The target is a bacterial protein containing an IrrE N-terminal-like domain. The binding site lies mainly on its strands and neighbouring loops, where hydrophobic side chains sit among charged ones.

The target's sequence is: MPNREYIQNVANKLIKKFDTRDPFQLCQAIGVEVFYADLGNLKGMYKYLKKNRFAVINENLDPFTKTLVCAHELGHDILHQNLARKVCLQEFILYDMKSRPEYEANLFASEILLPDDIILNLARDGYDIEQISKELCTDINLIALKVSSMNTRGYRFDNTIDAKCNFLK

The starting design, an 83-residue minibinder, is: MSKAELRKLIMEIFRRALEESGSENPEELMKALEDMLKDSPHILRLLEKILSKIDPDDEESLKDLGEFLAVLVKAYMKKKKQQ

In silico complex, binder last:
Amino acid sequence: MPNREYIQNVANKLIKKFDTRDPFQLCQAIGVEVFYADLGNLKGMYKYLKKNRFAVINENLDPFTKTLVCAHELGHDILHQNLARKVCLQEFILYDMKSRPEYEANLFASEILLPDDIILNLARDGYDIEQISKELCTDINLIALKVSSMNTRGYRFDNTIDAKCNFLK
Amino acid sequence: MSKAELRKLIMEIFRRALEESGSENPEELMKALEDMLKDSPHILRLLEKILSKIDPDDEESLKDLGEFLAVLVKAYMKKKKQQ
């Protein structure tokens, strides 16, 4: 099973290879097709069907949430293709941490969307996680997940916020 | 292939999947699929692209597509109940 270091490494290699953190551009670059449809309470889903790898994003989500879901589904393409050949991976609740594959896809999304150096610079300026979230206009749960990942790699952030939430309503 | 022919093919794939799974209300689910395909051109385009890459004799891929259709239909039905 991939560990946190492995997930960071594959995200960084992808970013370096294509010189972008934009998950829509990354999907296009590696051949993951992205579609939009009204999915009711699903936020998104990922499916691998033969040579067709695709994500469907709920068209009713705001632009930030669409970007987060796209990064999450890209995580499934990178980490969970074998699982996705057997079942459609469905996202009713973003940051569902009870499932290992969902945790891994959320972690991957945080590594794609949030550069280490931006988090480090704000922390060095005295910002806590809540202040970083406001400064970056980014959901506090994504920041907490990113900081938790950075702490496992030797950083010493104070992370008092539980990353489990249902912010994609 | 015409859009009507495409919808008919998708309906047949789903019908077979429901029969294999032993679904309780196949006619309700089939009606929901028909309505969904008429209401969402983006889903119809998605399914057309997927079908173009599937060998029609590949039973495993058709069953997998049927399972995927069930996910979409359930999401569509939940949306209609809230209206």
């Amino acid at each position: 099973m991939p560990n946190r270091e492995y997930i960071q490494n594959v995200a960084n290699k992808l970013i370096k290879k294509f010189d972008t953190r934009d998950p829509f551009q990354l999907c296009q670059a590696i051949g993951v097709e992205v579609f939009y449809a009204d999915l009711g309470n699903l936020k998104g889903m990922y499916k691998y069907l033969k040579k067709n790898r695709f994500a469907v994003i709920n068209e009713n989500l705001d632009p930030f949430t669409k970007t987060l879901v796209c990064a999450h589904e890209l995580g499934h393409d990178i980490l969970h293709q074998n699982l996705a050949r057997k079942v459609c991976l469905q996202e009713f609740i973003l940051y569902d941490m009870k499932s290992r594959p969902e945790y891994e896809a959320n972690l991957f999304a945080s590594e794609i969307l949030l550069p280490d150096d931006i988090i480090l610079n704000l922390a060095r300026d005295g910002y806590d996680i809540e202040q970083i979230s406001k400064e970056l206009c980014t959901d506090i749960n994504l920041i907490a997940l990113k900081v938790s990942s950075m702490n496992t790699r030797g950083y010493r952030f104070d992370n008092t916020i539980d990353a489990k939430c249902n912010f994609l309503k | 292939m015409s859009k009507a022919e495409l919808r008919k093919l998708i309906m047949e794939i789903f019908r077979r999947a429901l029969e294999e799974s032993g679904s309780e209300n196949p006619e309700e689910l089939m009606k929901a699929l028909e309505d969904m395909l008429k209401d969402s051109p983006h889903i119809l385009r998605l399914l057309e692209k997927i079908l173009s890459k599937i060998d029609p004799d590949d039973e495993e891929s058709l069953k997998d597509l049927g399972e995927f259709l069930a996910v979409l239909v359930k999401a569509y039905m939940k949306k209609k109940k809230q209206q």

The binder meets the site with helices 3 and 4 and the loop between them. Its L46 and I50 rest against the target's F35, V56 and F54, while its F68, V71 and L72 gather around the target's M45. Binder D58 and K79 form salt bridges with target K50 and D38.

All structures and effects here are computed rather than measured, with each effect judged by comparing predicted interfaces. Every round mutates the baseline, the best design up to that point.

What does A75→V do in helix 4? The modelled interface improves. The alanine hardly reaches the target's L39 and L42, whereas valine settles against L39, so its extra methyl groups probably fill space beside that leucine. V75 enters the baseline.

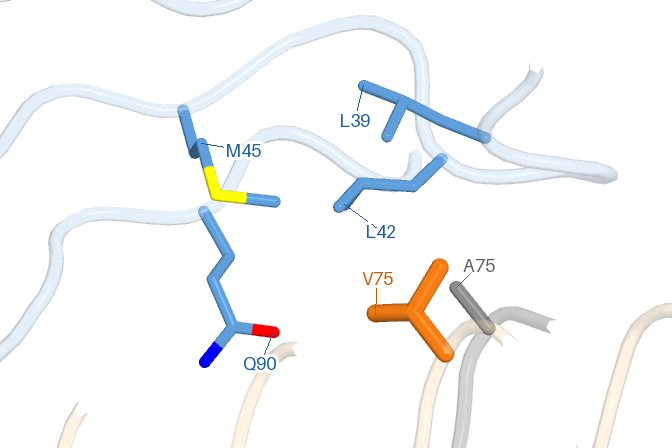
A75→V is shown near target L39, L42, M45 and Q90, with the old side chain gray, the new one orange and the target's residues blue. Each close-up shows one of several predicted models, with close polar atoms joined by dashes; the discussion ignores those that don't recur across predictions.

How does the binder respond to I50→V + L72→K + V75→E? It becomes far less likely to bind, by the model, and no reliable pose emerges. In the baseline, I50 touches the target's L49, N52 and F54, L72 its M45, and V75 its L39. Placing charges against methionine and leucine is a plausible cause, since burying a charge is costly, but the mutations are not tested separately. The baseline stands.

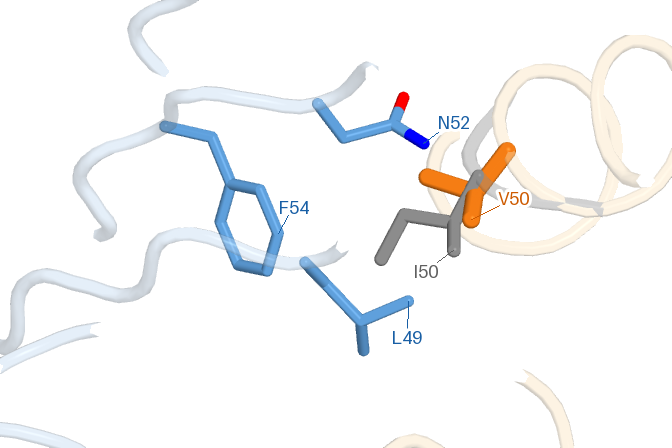
I50→V is shown near target L49, N52 and F54, with the variant laid onto the earlier design's pose.

What comes of S61→K + F68→M + Q82→R? The combination is predicted to be strongly deleterious and is dropped. Beforehand, F68 lies against the target's M45, K47, F54 and C88, Q82 hydrogen-bonds to its N41, and S61 grazes its L49 and K50. A lysine so near target K50 might be repelled, but the variant has no dependable pose in which to check this.

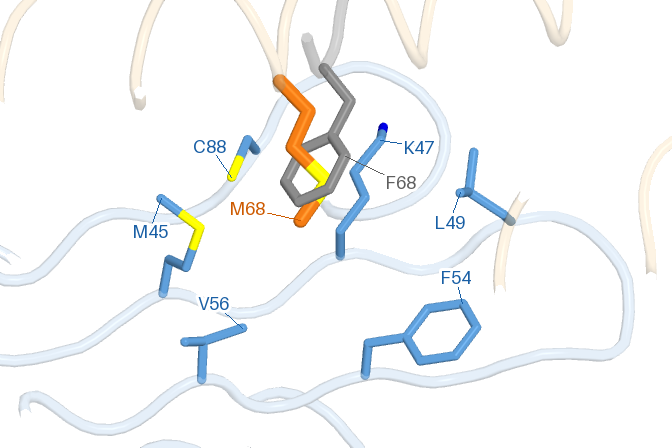
F68→M is shown among target M45, K47, L49, F54, V56 and C88.

And if the mutations are I50→V + D64→G? The variant underperforms in silico, so neither is kept. The shorter valine holds the target's F54 but lets go of its L49 and N52. Glycine gives up the aspartate's salt bridge to target K47 and its packing against L49, although binder E67 takes over the bridge. Either loss could matter.

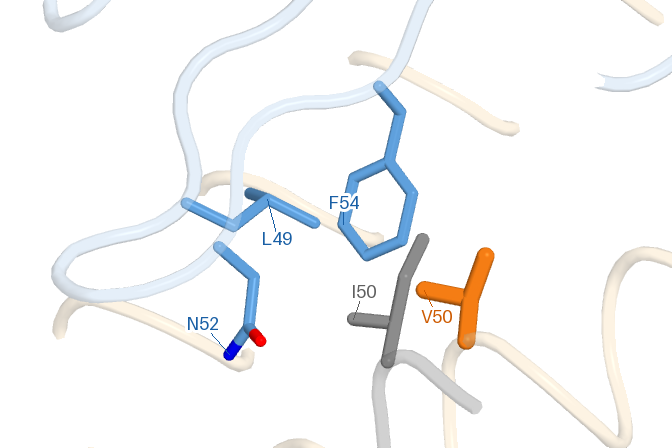
I50→V is shown beside target L49, N52 and F54.

Where does H42→T + S61→V lead? It yields a better predicted binder, and both mutations join the baseline. Binder position 42 stays on the fringe, only skimming the target's Y36 and E59, and now A37. In helix 4, V61 presses against target L49 and K50, which the serine merely grazed. A leucine and the hydrocarbon stem of a lysine both suit valine, making this the likelier source of the gain, though it is not isolated.

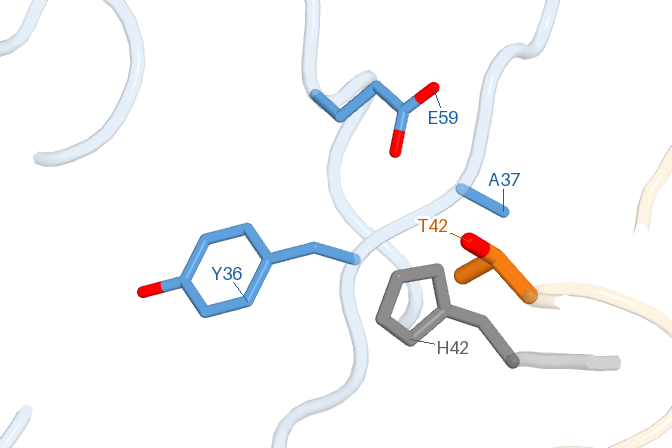
H42→T is shown near target Y36, A37 and E59.

What is the effect of T42→V + D64→E + F68→L? The modelled interface deteriorates, and the baseline is retained. V42 remains peripheral. E64 still lies against the target's L49 but lacks the aspartate's salt bridge to K47, a reminder that keeping a charge need not keep its pairing. L68 contacts target F54 in place of the M45 and K47 that phenylalanine covered. The cost cannot be assigned to any one of these.

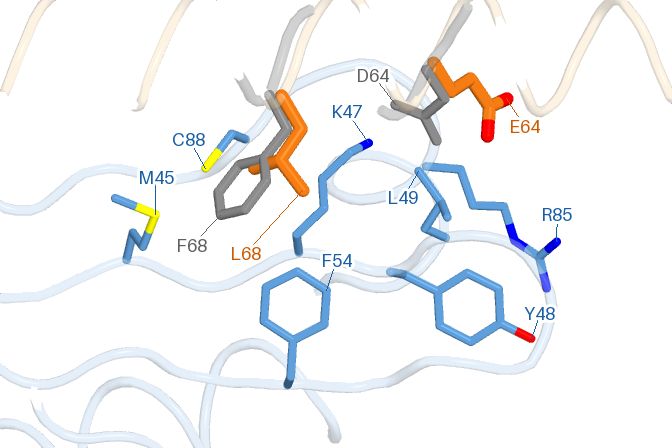
D64→E + F68→L is shown with target M45, K47, Y48, L49, F54, R85 and C88.

How does I50→V + L65→F + L72→F fare? It outperforms the baseline in silico and replaces it. V50 now touches the target's F35 as well as F54, and F72 spans target L39 and M45, where leucine reached only M45. F65, like the leucine before it, scarcely meets target L49. Nearby, binder K53 comes to rest on target F54 and binder V75 on target L42. Broader hydrophobic coverage is a reasonable explanation. I50→V has also appeared in losing combinations, so its own contribution is uncertain.

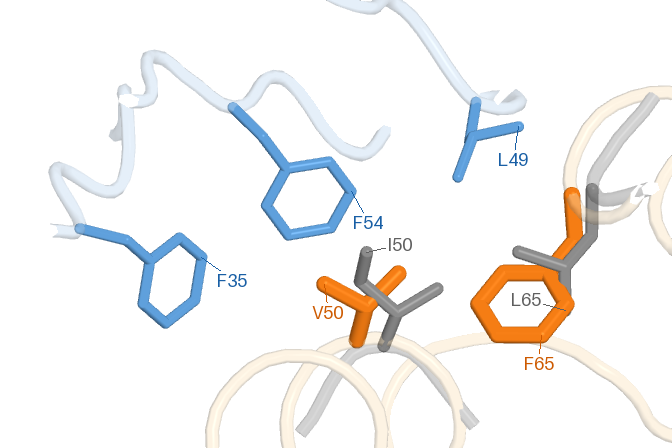
I50→V + L65→F is shown near target F35, L49 and F54.

What happens with V50→T alone? The result is a poorer predicted binder, and valine stays. Threonine has nearly the same shape but swaps a methyl for a hydroxyl, and it keeps the target's F54 while losing F35. This single mutation suggests that the spot beside these aromatic rings prefers a nonpolar side chain.

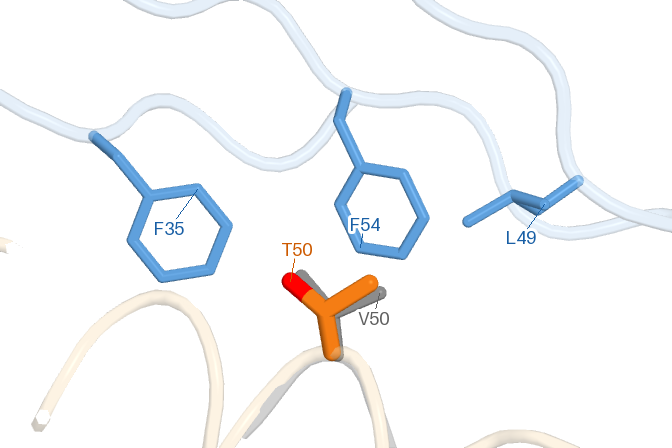
V50→T is shown beside target F35, L49 and F54.

What about the reversion V75→A? It is predicted to be about neutral, and V75 remains. Alanine gives up close contact with the target's L39 and L42, while binder D64 regains target K47 and L49, and binder Q82 hydrogen-bonds to target N41. These gains may offset the loss. Valine helped in the first round, so its value appears to depend on the surrounding design.

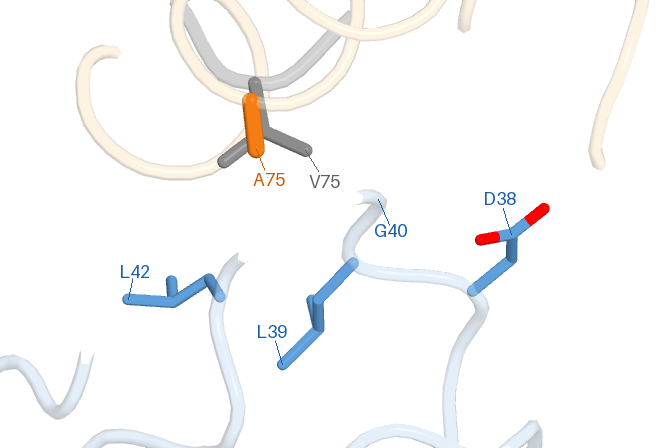
V75→A is shown near target D38, L39, G40 and L42.

Does L46→V in helix 3 change the picture? The variant performs about the same in silico, and L46 is kept. Leucine reaches the target's F35 and V56, and valine only F35. The contact with V56 therefore seems dispensable while a hydrophobic side chain still meets the ring.

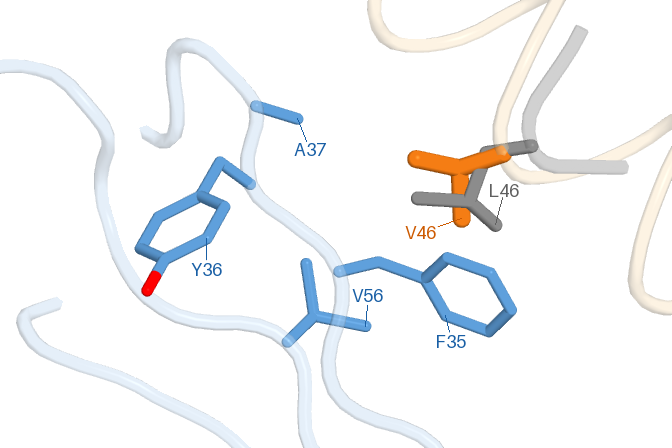
L46→V is shown with target F35, Y36, A37 and V56.

What follows from I43→V + D64→E? The design is less likely to bind, by the model, and is set aside. Binder position 43 only brushes the target's A37 before and after, and position 64 stays in loose contact with its K47, L49 and R85. The contacts do not explain the decline, though glutamate at 64 has now featured in two losing variants.

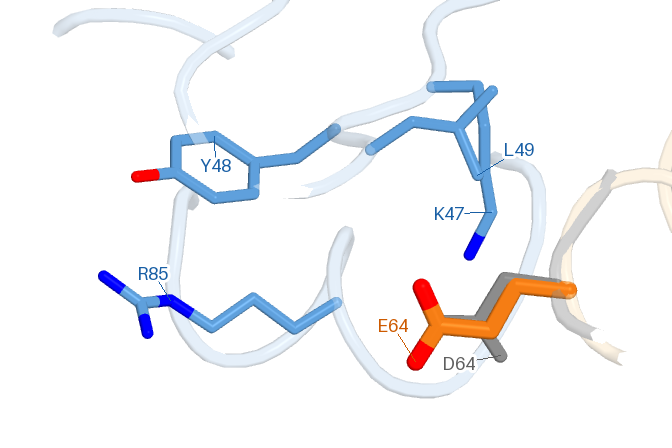
D64→E is shown near target K47, Y48, L49 and R85.

How does the design take V50→F + I54→L? The modelled interface deteriorates sharply, leaving the baseline as it is. F50 touches the same target rings as valine, F35 and F54, and binder position 54, in the loop, stays at the margin. Farther off, binder V61 loses target L49 and binder F72 loses target L39. The bulky ring may shift the binder on the site, although the loop mutation could share the blame.

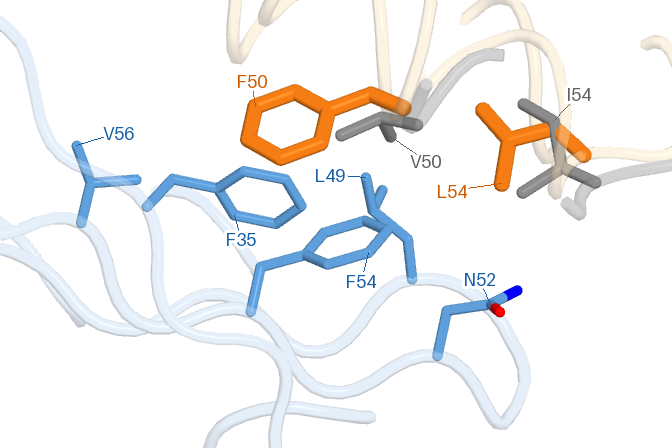
V50→F + I54→L is shown with target F35, L49, N52, F54 and V56.

What does F68→L do on its own? By the model, binding is about as likely as before, and F68 stays in the baseline. Leucine trades the target's M45, K47 and V56 for F54. Helix 3 adjusts too, with binder V50 leaving target F35 and making a backbone hydrogen bond to target N52. An aromatic ring thus seems unnecessary at binder position 68.

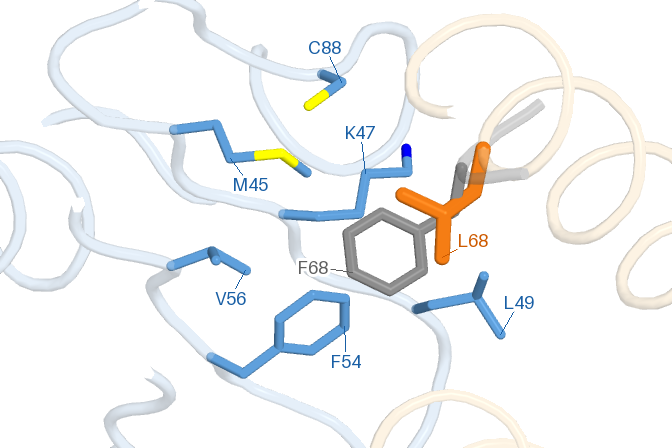
F68→L is shown among target M45, K47, L49, F54, V56 and C88.

What results from I54→R + Q82→N? This is a much poorer predicted binder, and it is discarded. Unlike the marginal isoleucine, R54 forms a salt bridge with the target's E33, hydrogen-bonds to its N52 and lies against its F54. However, binder K53 loses its hold on those same N52 and F54, and binder V61 leaves target L49. Position 82 stays only faintly in touch with target N41. The arginine may displace more useful contacts than it adds.

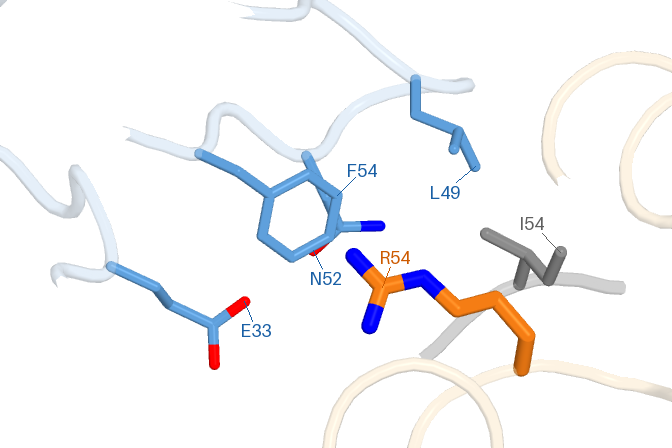
I54→R is shown with target E33, L49, N52 and F54.

Where does I43→L + V50→N leave the design? It underperforms severely in silico, with no trustworthy pose, and the baseline holds. I43 was peripheral, near the target's A37 and D38, whereas V50 sat against its F35 and F54. A polar amide beside those rings is the likelier culprit, an inference consistent with the threonine result.

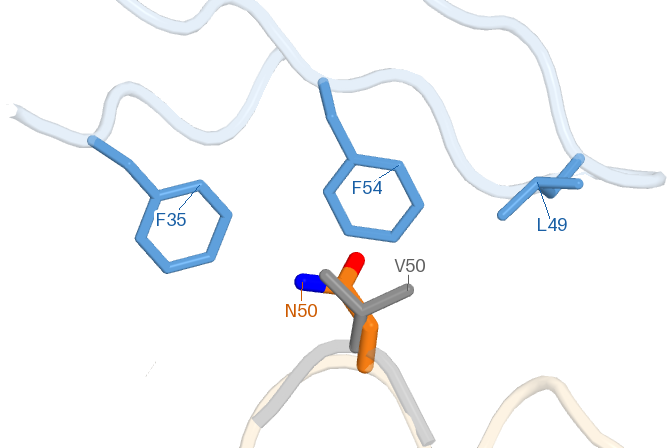
V50→N is shown near target F35, L49 and F54, with the variant laid onto the earlier design's pose.

How does D58→T + F65→Y + F72→L turn out? The set is predicted to be highly deleterious and is not adopted. T58 loses the salt bridge to the target's K50 and finds no lasting partner. L72 keeps target M45 but no longer reaches L39, and Y65 stays at the edge of target L49. Both the lost charge pair and the reduced hydrophobic cover probably count, in unknown shares.

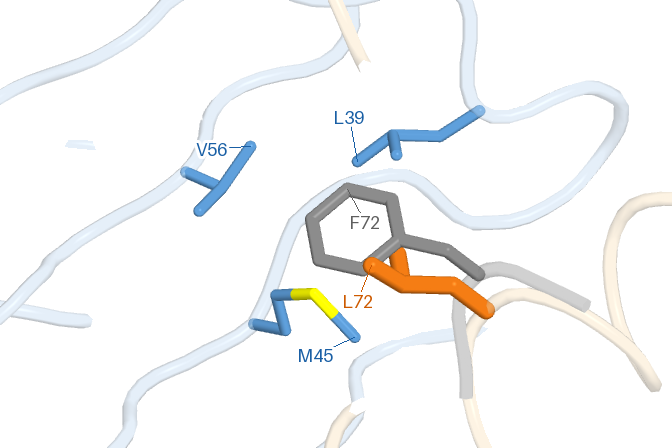
F72→L is shown near target L39, M45 and V56.

What does D64→G + F68→V bring? The modelled interface improves, and the variant becomes the baseline. D64 was only loosely engaged by this stage, so glycine gives up little. V68 keeps the target's M45 and K47 and exchanges V56 for F54 and C88. Binder E60 gains a salt bridge to target K50, binder V61 closes against that lysine, and binder V50 replaces K53 in hydrogen-bonding to target N52 through the backbone. Smaller side chains may let helix 4 seat differently. D64→G was part of a loss earlier, so the credit belongs to the pair in this setting.

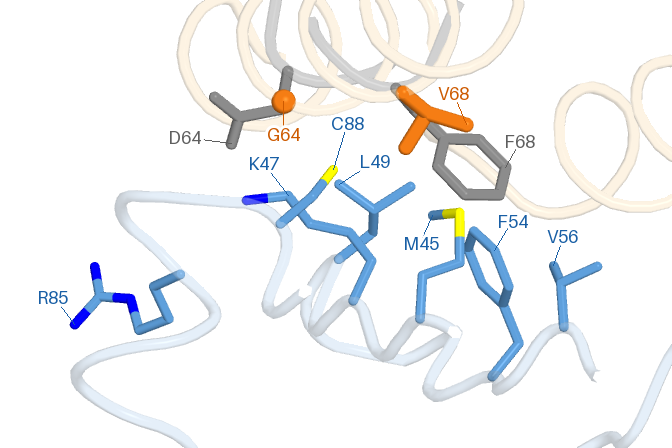
D64→G + F68→V is shown with target M45, K47, L49, F54, V56, R85 and C88.

This design is the best overall, a far better predicted binder than the start, and its interface is modelled with confidence. It carries H42→T + I50→V + S61→V + D64→G + L65→F + F68→V + L72→F + A75→V.

Its sequence is: MSKAELRKLIMEIFRRALEESGSENPEELMKALEDMLKDSPTILRLLEKVLSKIDPDDEEVLKGFGEVLAVFVKVYMKKKKQQ

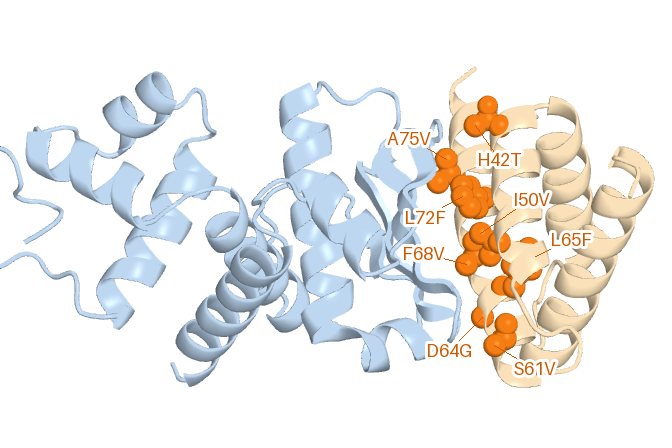
The whole final complex is shown with the target pale blue, the binder pale orange and the side chains that differ from the start as orange spheres.

What, then, does this target want? The predictions favor a hydrophobic core supplied by both helices. On binder helix 3, leucine or valine at 46 meets the target's F35, and a compact nonpolar residue such as valine at 50 meets its F35 and F54. On helix 4, valine at 61 lies along target K50, and V68, V71 and F72 cover the patch formed by target L39, M45, F54, V56, C88 and Q90. Position 68 need not be aromatic, and 75 can be valine or, in at least one setting, alanine. Around this core the best design pairs complementary charges: binder K49 and K53 with target E33, binder D58 and E60 with target K50, binder E67 with target K47, and binder K79 with target D38.

The predictions argue most directly against a polar residue at binder position 50. With less certainty, since these mutations came in groups, they also disfavor a bulky ring at 50, charges at 72 and 75, lysine at 61, glutamate at 64, arginine at 54 and the loss of the aspartate at 58.